A phenylalanine, flanked by a leucine and followed by a run of aromatic and polar side chains, sits on a helix near the C terminus of the target, a DUF2799 domain-containing protein from Psychromonas.

Target sequence: MIKFYFILPFTLFLFACASTSSQTDTFIASSDWQALGTYDGSEGLPEKSQSTLQELSNRSNGGEVDYKKYQDSYLAAVTIYCKPTNANMLALLGKPYLHACDRFPNGLFFYQDYINALRNNSSR

The binder is an antibody Fv, which starts as: VH: QVHLEESGGGLVKPGGSLRLSCVASGFTFSSSIMSWIRQAPGKGLEWLSYILSDGSYTSNADSMKGRFTISRDNARSSLYLQVHSLRVEDTAVYYCARLLRDDEDGTVFFDHWGQGTLVTVSS VL: QSALTQPPSASGTPGQRVTISCSGSSSNIGSNQVHWYQQLPGTAPKLLIYSNNKRPSGVPDRFSGSRSGTSASLAISGLRSEDEADYYCAAHEGDNPYLVFGTGTKVTVL

Here is the predicted structure of the unmutated complex.
């Protein structure tokens, strides 16, 4: 079952952004900038710029971009994502870290904790 | 017993280059996040850059972007700052420092500094 | 880099109390912890106070710090001649991972 799905949509799984694009495409098409910001922050994705959001909107329905709504929801979500305990959890679960926490004072130590946890996992 | 000792400063003409070094002892250097800070004569302190313990990630202040490169050699317990295209306003004492985190509130600060090395940029 | 504002100088006689102010904004001192560094003449800065009011080992309790609103204060009680130095506050600007330093205060012991 799972192997068959991976064969048919190989290009989608080779681009991890493909599954995130599908959900984010829905938010962009509905101009739900709060949901997009919450999603990006909760997944630890980099913050999108205003020009990037405008470009994405233009490719969809050309709706007006509410960058403040996106940015406020992103910040709230990424603050939770960057709690120190999540660094070890990301490494333990084998999830990538995309440097979303570099904006915080703790961000240096967050990445240090993530790298150390990866080394401990590979030592096992 | 933490000790940091900078070297490699000196007199250089505008447009010149220097490699600053900092040798560490009295702590596990390979587990520490390190930074460079400078102080122009009679002026305050300016953060320049930091580097993770394994060198996998670095960052520079915007004013230093493209001209300064931080690096480290953990086998030699040494931190480096390569400075290029030096200008008169880069004249300063350059310090290396160790970065710590307060475990209670997550704030970060410099707990130990070297004695500094003077870079003078003059015609 | 912006700087936090400090008076350029302060003075006292031995045994007196000297305070040094550090003024910032809601984005730095108003949102982040304040650290203090002592720089004795001809030497490197040394950590004096971290996280507003915490003293590292070896710093005497006559040094104390506080933070209120967008300002911070360092107090030196029982002033001694060896306290003659430059003093710098530091705090993060916004969510940035690096410190912005104050303009510095020279303390003179009369």
């Amino acid at each position: 079952m799972i192997k068959f799905y991976f064969i048919l949509p190989f290009t989608l799984f080779l681009f991890a952004c493909a599954s995130t694009s599908s959900q984010t495409d829905t938010f962009i098409a509905s101009s739900d900038w709060q949901a997009l910001g919450t999603y990006d922050g909760s997944e630890g994705l980099p913050e999108k710029s205003q020009s990037t959001l405008q470009e994405l909107s233009n490719r969809s329905n050309g709706g007006e971009v509410d960058y403040k709504k996106y940015q406020d929801s992103y910040l709230a979500a990424v603050t939770i994502y960057c709690k120190p305990t999540n660094a070890n959890m990301l490494a333990l679960l084998g999830k990538p870290y995309l440097h979303a926490c570099d904006r915080f004072p703790n961000g240096l130590f967050f990445y240090q904790d993530y790298i150390n946890a990866l080394r401990n996992n590979s030592s096992r | 017993q933490v000790h940091l000792e900078e070297s490699g400063g000196g007199l250089v003409k505008p447009g010149g280059s220097l490699r600053l070094s900092c040798v560490a002892s009295g702590f596990t250097f390979s587990s520490s996040i390190m930074s460079w800070i400078r102080q122009a004569p009679g002026k305050g302190l300016e953060w320049l850059s930091y580097i993770l313990s394994d060198g996998s990630y670095t960052s520079n202040a915007d004013s230093m972007k493209g001209r300064f490169t931080i690096s480290r050699d953990n086998a030699r317990s040494s931190l480096y700052l390569q400075v290029h295209s030096l200008r008169v306003e880069d004249t300063a004492v350059y310090y290396c420092a160790r970065l710590l985190r307060d475990d209670e509130d997550g704030t970060v600060f410099f707990d130990h500094w070297g004695q500094g090395t003077l870079v003078t940029v003059s015609s | 880099q912006s700087a936090l504002t400090q008076p350029p100088s302060a003075s006292g006689t031995p045994g007196q109390r000297v305070t040094i102010s550090c003024s910032g904004s809601s984005s730095n001192i108003g949102s982040n912890q304040v650290h203090w560094y002592q720089q004795l003449p001809g030497t490197a800065p040394k950590l004096l106070i971290y996280s507003n009011n915490k003293r590292p080992s070896g710093v005497p309790d006559r040094f104390s710090g506080s933070r209120s609103g967008t300002s911070a204060s360092l107090a030196i009680s029982g002033l001694r001649s060896e306290d003659e130095a430059d003093y710098y506050c530091a705090a993060h600007e916004g969510d940035n991972p690096y410190l912005v330093f104050g303009t510095g205060t020279k303390v003179t012991v009369l």

Binder residues are marked HC (heavy chain) or LC (light chain) and numbered sequentially along each chain. Every structure and every effect on binding described here is computed, not measured. Each round mutates the parent, meaning the best design so far.

## Round 1: Two tyrosines and a threonine

HC S53T + HC L99Y + LC D95Y alters the loops CDR-H2, CDR-H3 and CDR-L3. The starting design has no reliable docking position, so the old residues have no assignable partners. With these mutations on the binder, predicted affinity decreases relative to the parent. The variant cannot be placed reliably either, so contacts offer no explanation.

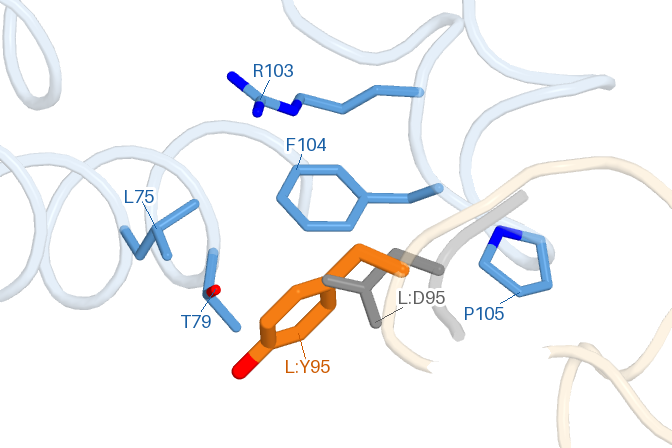
LC D95Y near target R103, F104 and P105, with the old side chain gray, the new one orange and target residues blue. These views use one predicted model apiece and draw its polar contacts as dashes; the text counts only contacts that most of the models share.

## Round 2: Two leucines and an aspartate

HC Y50L + HC S53D + HC R101L removes a ring and a positive charge and adds an acid, at positions with no known partners. Introduced into the binder, the set gives a lower computed affinity. No dependable binding mode emerges to show why.

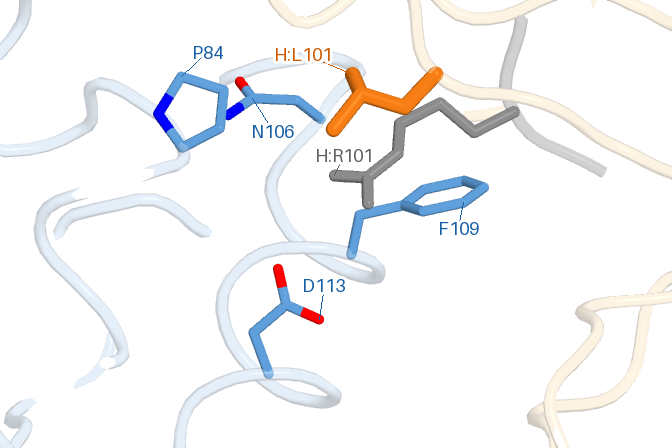
HC R101L with target N106, F109 and D113.

## Round 3: Three positions in CDR-L3

LC H92G + LC D95Y + LC P97I rewrites one loop, whose contacts are likewise undefined. In silico, the variant's affinity declines relative to the parent. Gaining a glycine and losing a proline could loosen the loop, but with the complex still uncertain this is conjecture.

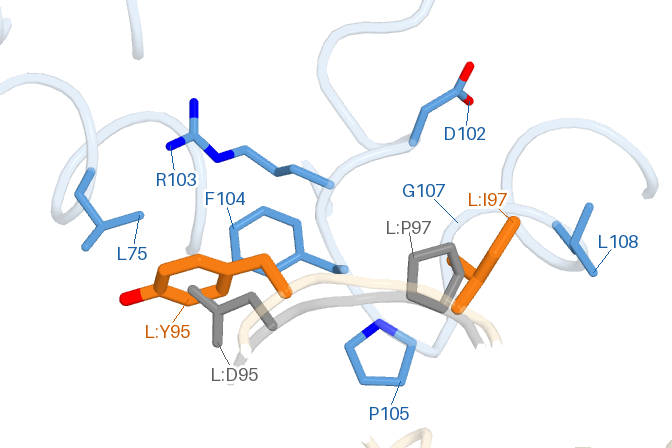
LC D95Y + LC P97I with target D102, R103, F104, P105 and L108.

## Round 4: Aromatics in the heavy chain

HC D54W + HC L99W + HC R101Y puts large rings in place of two charged residues and a leucine, none with an established contact. Once they are introduced, the Fv becomes a weaker binder in the prediction. Its placement remains unresolved despite the extra aromatic surface.

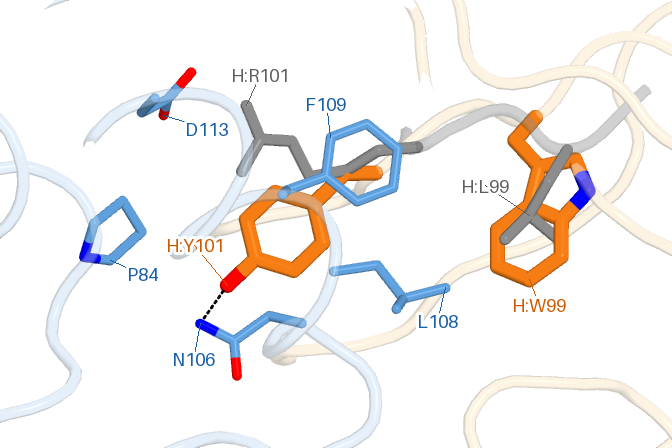
HC L99W + HC R101Y with target N106, L108, F109 and D113.

## Round 5: Small hydroxyl side chains

HC Y57T + HC L100S + HC V108T exchanges three largely hydrophobic residues of the still unplaced starting design for small polar ones. Where these mutations are made, modelled affinity climbs, and the variant becomes the parent.

The Fv now takes a defined position on the target helix. HC T108 rests against target F109, HC S100 grazes the same residue, and HC T57 has no lasting partner. Threonine keeps the branched shape of valine, which may suit packing beside a ring, and the smaller residues may let the loops settle. No single mutation can take the credit.

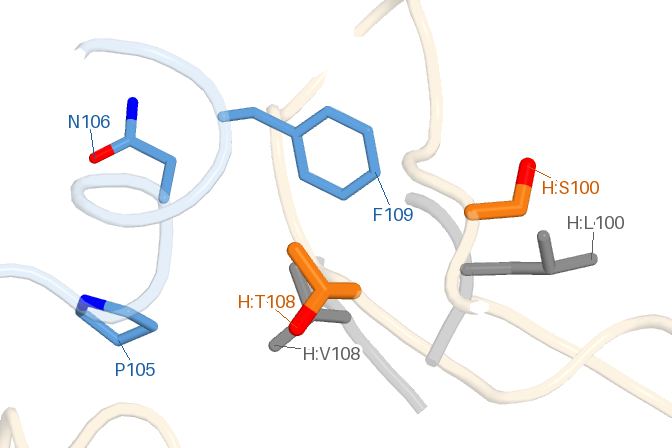
HC L100S + HC V108T with target P105, N106 and F109.

## Round 6: Glycine, tryptophan and proline

The mutations are HC S31G + HC R101W + LC H92P. In the parent, the HC S31 backbone hydrogen-bonds to target N116, and LC H92 lies against target P105. HC R101 leans on target F109 and forms a salt bridge with target D113.

Predicted affinity for the variant goes down sharply, and the defined binding mode disappears. Tryptophan cannot pair with an aspartate's charge as arginine does, which is one plausible cause, although glycine and proline may also disturb their loops.

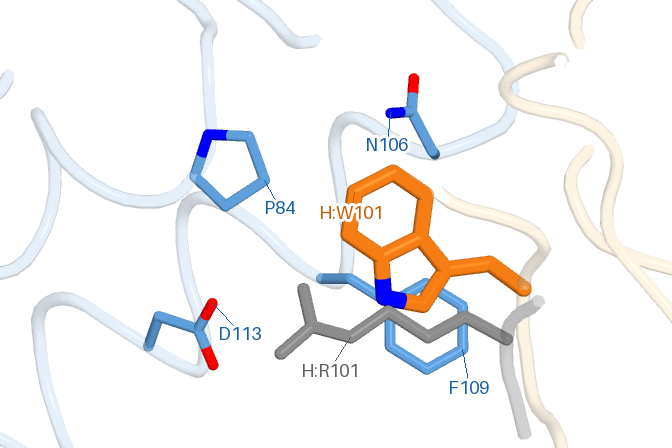
HC R101W with target N106, F109 and D113.

## Round 7: A lysine in CDR-L3

LC P97K replaces a proline that sits against target L108. With this mutation on the binder, predicted affinity increases relative to the parent, and the lysine is carried forward.

LC K97 finds no consistent partner in this model, and LC H92 loses its contact with target P105, so the contacts do not explain the gain. A freer backbone or a more favorable overall charge may contribute.

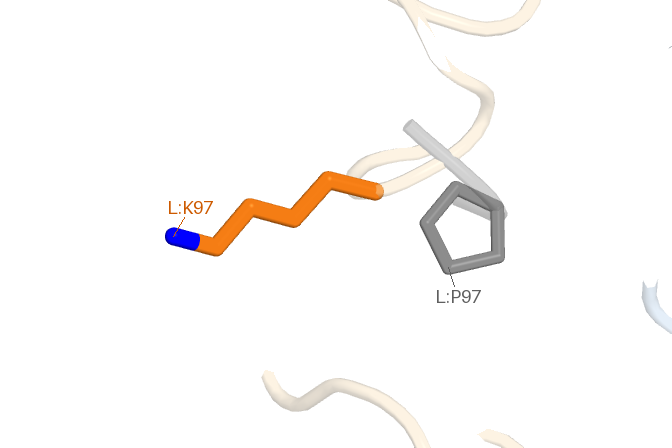
LC P97K, with the earlier binder overlaid on the variant's pose and no target residue near enough to draw.

## Round 8: A valine in CDR-H1

HC S30V changes a serine that only brushes target N116 and R119. Introduced into the binder, it gives a predicted affinity that is essentially conserved, and the parent stays. Valine brushes the same pair, while the HC S32 backbone gains a hydrogen bond to target Q112. The side chain is probably too peripheral for the swap to matter.

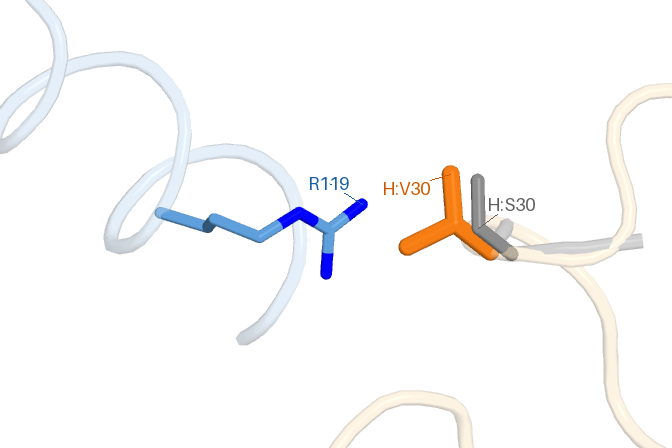
HC S30V beside target R119.

## Round 9: A tyrosine in CDR-H1

HC I33Y replaces an isoleucine nestled among target L108, F109 and Q112. In silico, the variant's affinity falls far below the parent's, and the Fv no longer docks convincingly. Because the mutation stands alone, the loss belongs to this position. The likely reason is shape: a space that fits a compact aliphatic group has little room for a phenol ring.

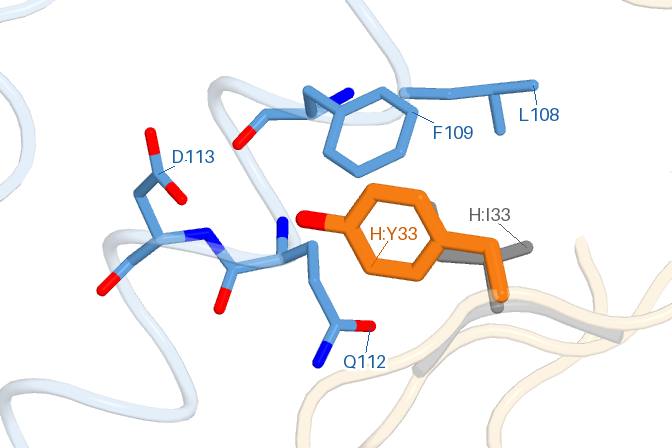
HC I33Y overlaid on the parent's pose, with target L108, F109, Q112 and D113.

## Round 10: Shifting an arginine

HC S56N + HC S100R + HC R101G changes serines that skim target Y111 and F109 respectively, along with the arginine that engages target F109 and D113. Once the set is introduced, the Fv is predicted to become a much weaker binder.

HC R100 and HC G101 only skim target F109, and HC N56 holds no contact. HC L52 and HC T57 gain packing on target L108 and Y111, while HC T58 and HC L99 lose theirs on target L108 and F109. An arginine one position earlier does not restore the salt bridge, whose loss probably contributes.

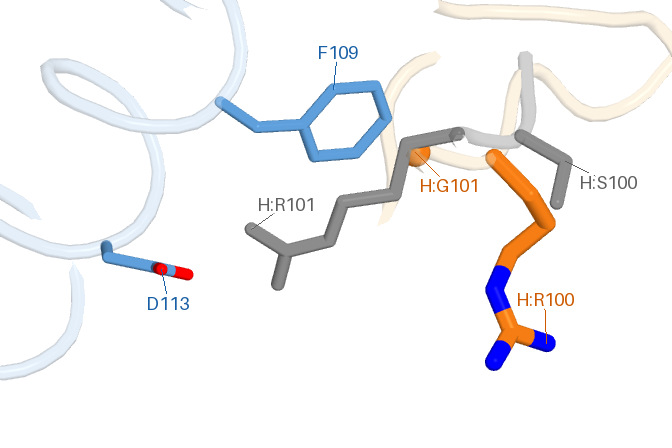
HC S100R + HC R101G with target F109 and D113.

## Round 11: Alanine, methionine and glutamate

The mutations are HC Y50A + HC S53M + HC D105E. HC Y50 presses on target L108, HC S53 hydrogen-bonds to target Q112 and N116, and HC D105 lightly touches target P105 and N106.

Where these mutations are made, computed affinity drops steeply, and no trustworthy pose remains. Alanine would uncover the target's leucine, and methionine would put bulk in place of a hydrogen-bonding hydroxyl. Either could be responsible.

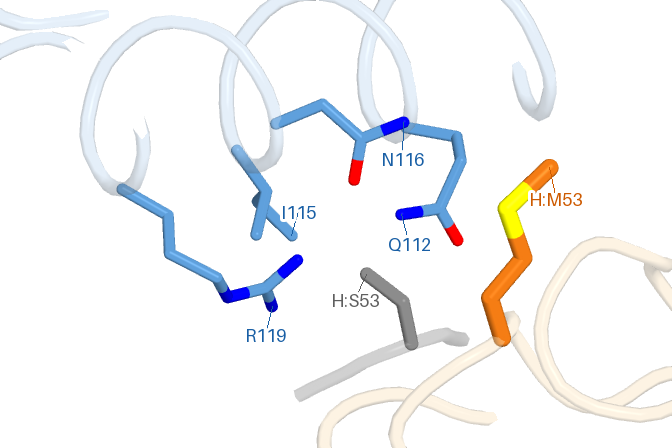
HC S53M with target Q112, I115, N116 and R119.

## Round 12: Three aliphatic side chains

HC S31L + HC T58L + HC R101V replaces a serine whose backbone now bonds to target Q112, a threonine against target L108, and the arginine paired with target D113. Predicted affinity for the variant goes down by a wide margin.

Yet contacts are gained. HC L31 keeps the backbone bond and meets target N116, HC L58 spans target L108 and Y111, and HC G106 forms a main-chain hydrogen bond with target N106. HC V101 still lies on target F109 but cannot bridge to D113, which suggests that added packing does not repay the lost charge pair.

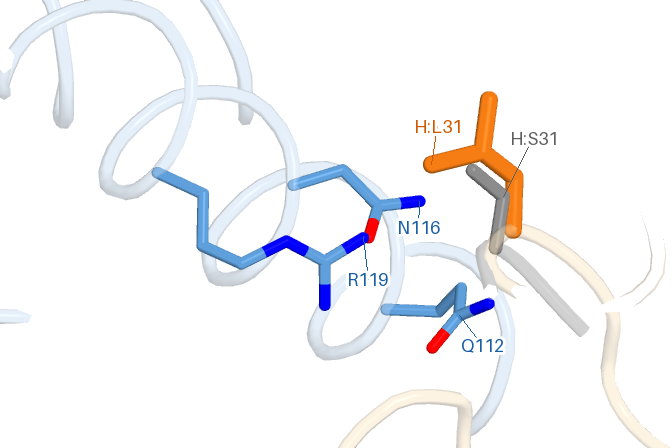
HC S31L with target Q112, N116 and R119.

## Round 13: Around the rim

HC S56I + HC T107S + LC G94L alters the periphery. HC S56 grazes target Y111, HC T107 grazes target P105, and LC G94 has no regular partner. With these mutations on the binder, modelled affinity increases, and all three pass into the parent.

The new residues touch little: only HC S107 brushes target P105 and N106. Elsewhere, the HC S32 backbone bonds to target Q112, and HC L52 and HC T57 settle on target L108 and Y111, as HC T58 and HC L99 release target L108 and F109. The benefit may be indirect, but similar shifts bring no gain in rounds 8 and 10, so they are not a full explanation.

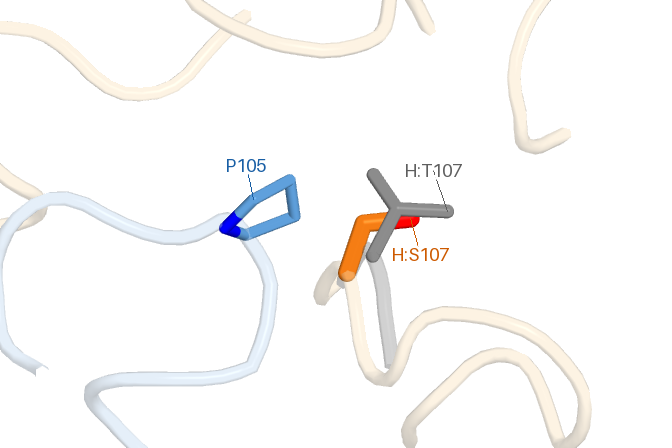
HC T107S beside target P105.

## Round 14: A ring in each heavy-chain loop

The mutations are HC I33Y + HC D54P + HC S107F. HC I33 fits among target L108, F109 and Q112, HC D54 rests on target I115, and HC S107 skims target P105 and N106.

Introduced into the binder, the trio gives a severely compromised predicted affinity, with no settled binding mode. HC I33Y does this alone in round 9 and is the leading suspect, so little can be learned about the other two.

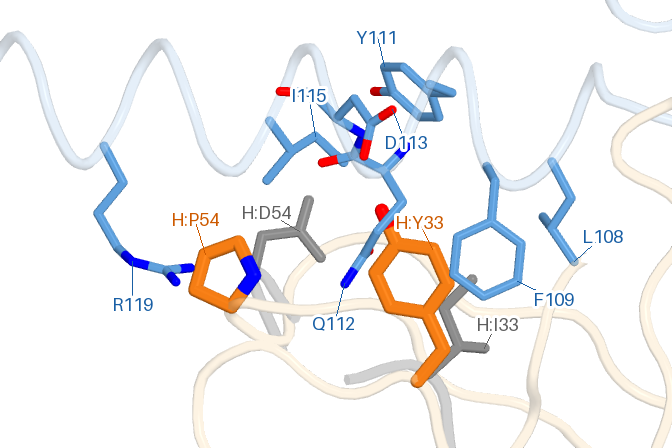
HC I33Y + HC D54P overlaid on the parent's pose, with target L108, F109, Q112 and I115 among the residues drawn.

## Round 15: A threonine in CDR-H3

HC D105T changes a residue that now shares a backbone-to-backbone hydrogen bond with target N106. In silico, the variant's affinity is on par with that of the parent, which is retained. HC T105 only grazes target N106, while HC L99 regains its contact with target F109. The two effects may offset each other, and the acid itself appears dispensable.

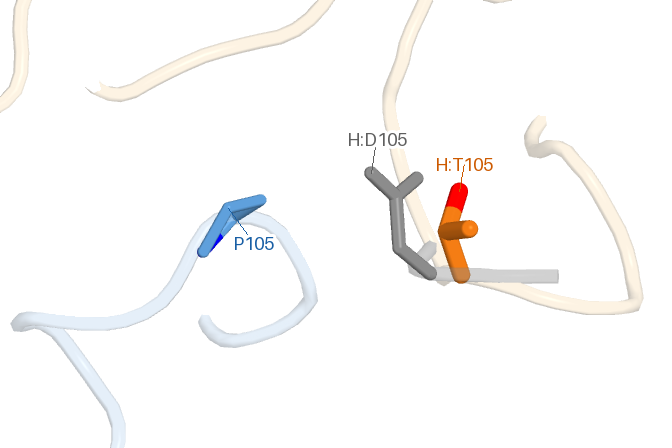
HC D105T beside target P105.

## Round 16: One added hydroxyl

HC F109Y alters the binder's own F109, which has no persistent contact with the target. Once it is introduced, the Fv is expected to be neither a tighter nor a weaker binder, and the parent is unchanged. The tyrosine also finds no partner, which probably explains the indifference.

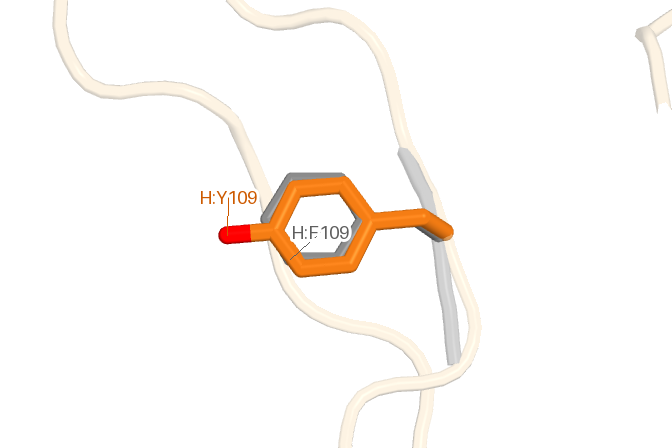
HC F109Y, with no target residue near enough to draw.

## Round 17: Three aspartates

The mutations are HC D103Y + HC D105T + LC D95K. HC D103 has no stable partner, HC D105 makes its main-chain bond with target N106, and LC D95 lies against target D102 and R103. Where these mutations are made, predicted affinity climbs, and the set is kept.

HC Y103 and LC K95 make no lasting contact, and HC T105 brushes target P105 and N106. CDR-L3 changes its grip: LC H92 meets target L108 and LC L94 covers target F104 and P105, while LC N96 gives up hydrogen bonds to the target backbone at D102 and F104. The nonpolar packing, or less negative charge near target D102, may account for the gain. Since HC D105T is neutral alone, one or both of its companions probably matter.

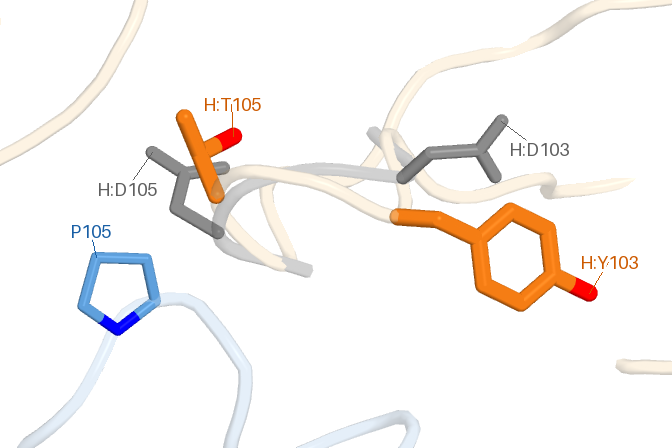
HC D103Y + HC D105T with target P105.

## What the target asks of a binder

The best design comes from round 17: VH: QVHLEESGGGLVKPGGSLRLSCVASGFTFSSSIMSWIRQAPGKGLEWLSYILSDGITTSNADSMKGRFTISRDNARSSLYLQVHSLRVEDTAVYYCARLSRDYETGSTFFDHWGQGTLVTVSS VL: QSALTQPPSASGTPGQRVTISCSGSSSNIGSNQVHWYQQLPGTAPKLLIYSNNKRPSGVPDRFSGSRSGTSASLAISGLRSEDEADYYCAAHELKNKYLVFGTGTKVTVL

It carries HC S56I + Y57T + L100S + D103Y + D105T + T107S + V108T and LC G94L + D95K + P97K. It is predicted to bind far better than the starting Fv, through a confidently modelled interface.

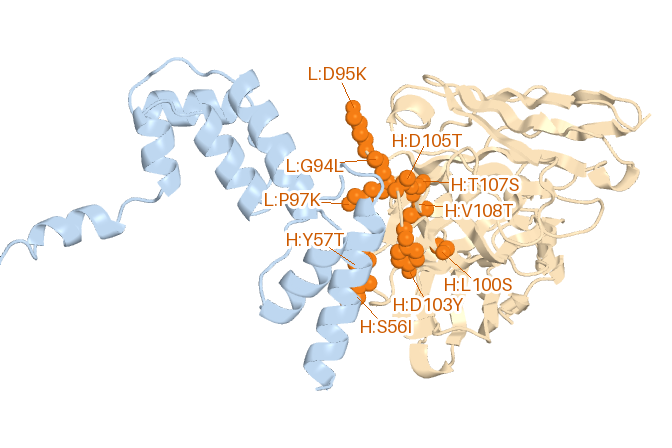
The final complex, with the target pale blue, the binder pale orange and side chains that differ from the start as orange spheres.

The predictions favor a closely fitted, largely nonpolar cradle for target L108 and F109, built from HC I33, Y50, L52, L99 and T108 together with LC H92. The clearest single lesson is to keep a compact aliphatic residue at HC 33. Farther along the helix, HC L52, D54 and T57 cover target Y111 and I115.

Around this core, the models favor matched polar groups. Arginine at HC 101 both lies on target F109 and pairs with target D113. Serine at HC 53 hydrogen-bonds to target Q112, N116 and R119, which the backbone of HC S30 to S32 also engages. Every variant that replaces HC R101 or HC S53 fares worse, though always alongside other mutations.

At the target loop before the helix, the favored design sets LC L94 against target F104 and P105, LC N32 against target P105, and LC K97 in a salt bridge with target D102. HC 30, 105 and 109 tolerate the single swaps tried. The predictions argue against a bulky ring at HC 33, a larger side chain at HC 53, and trading the salt bridge to target D113 for more hydrophobic contact.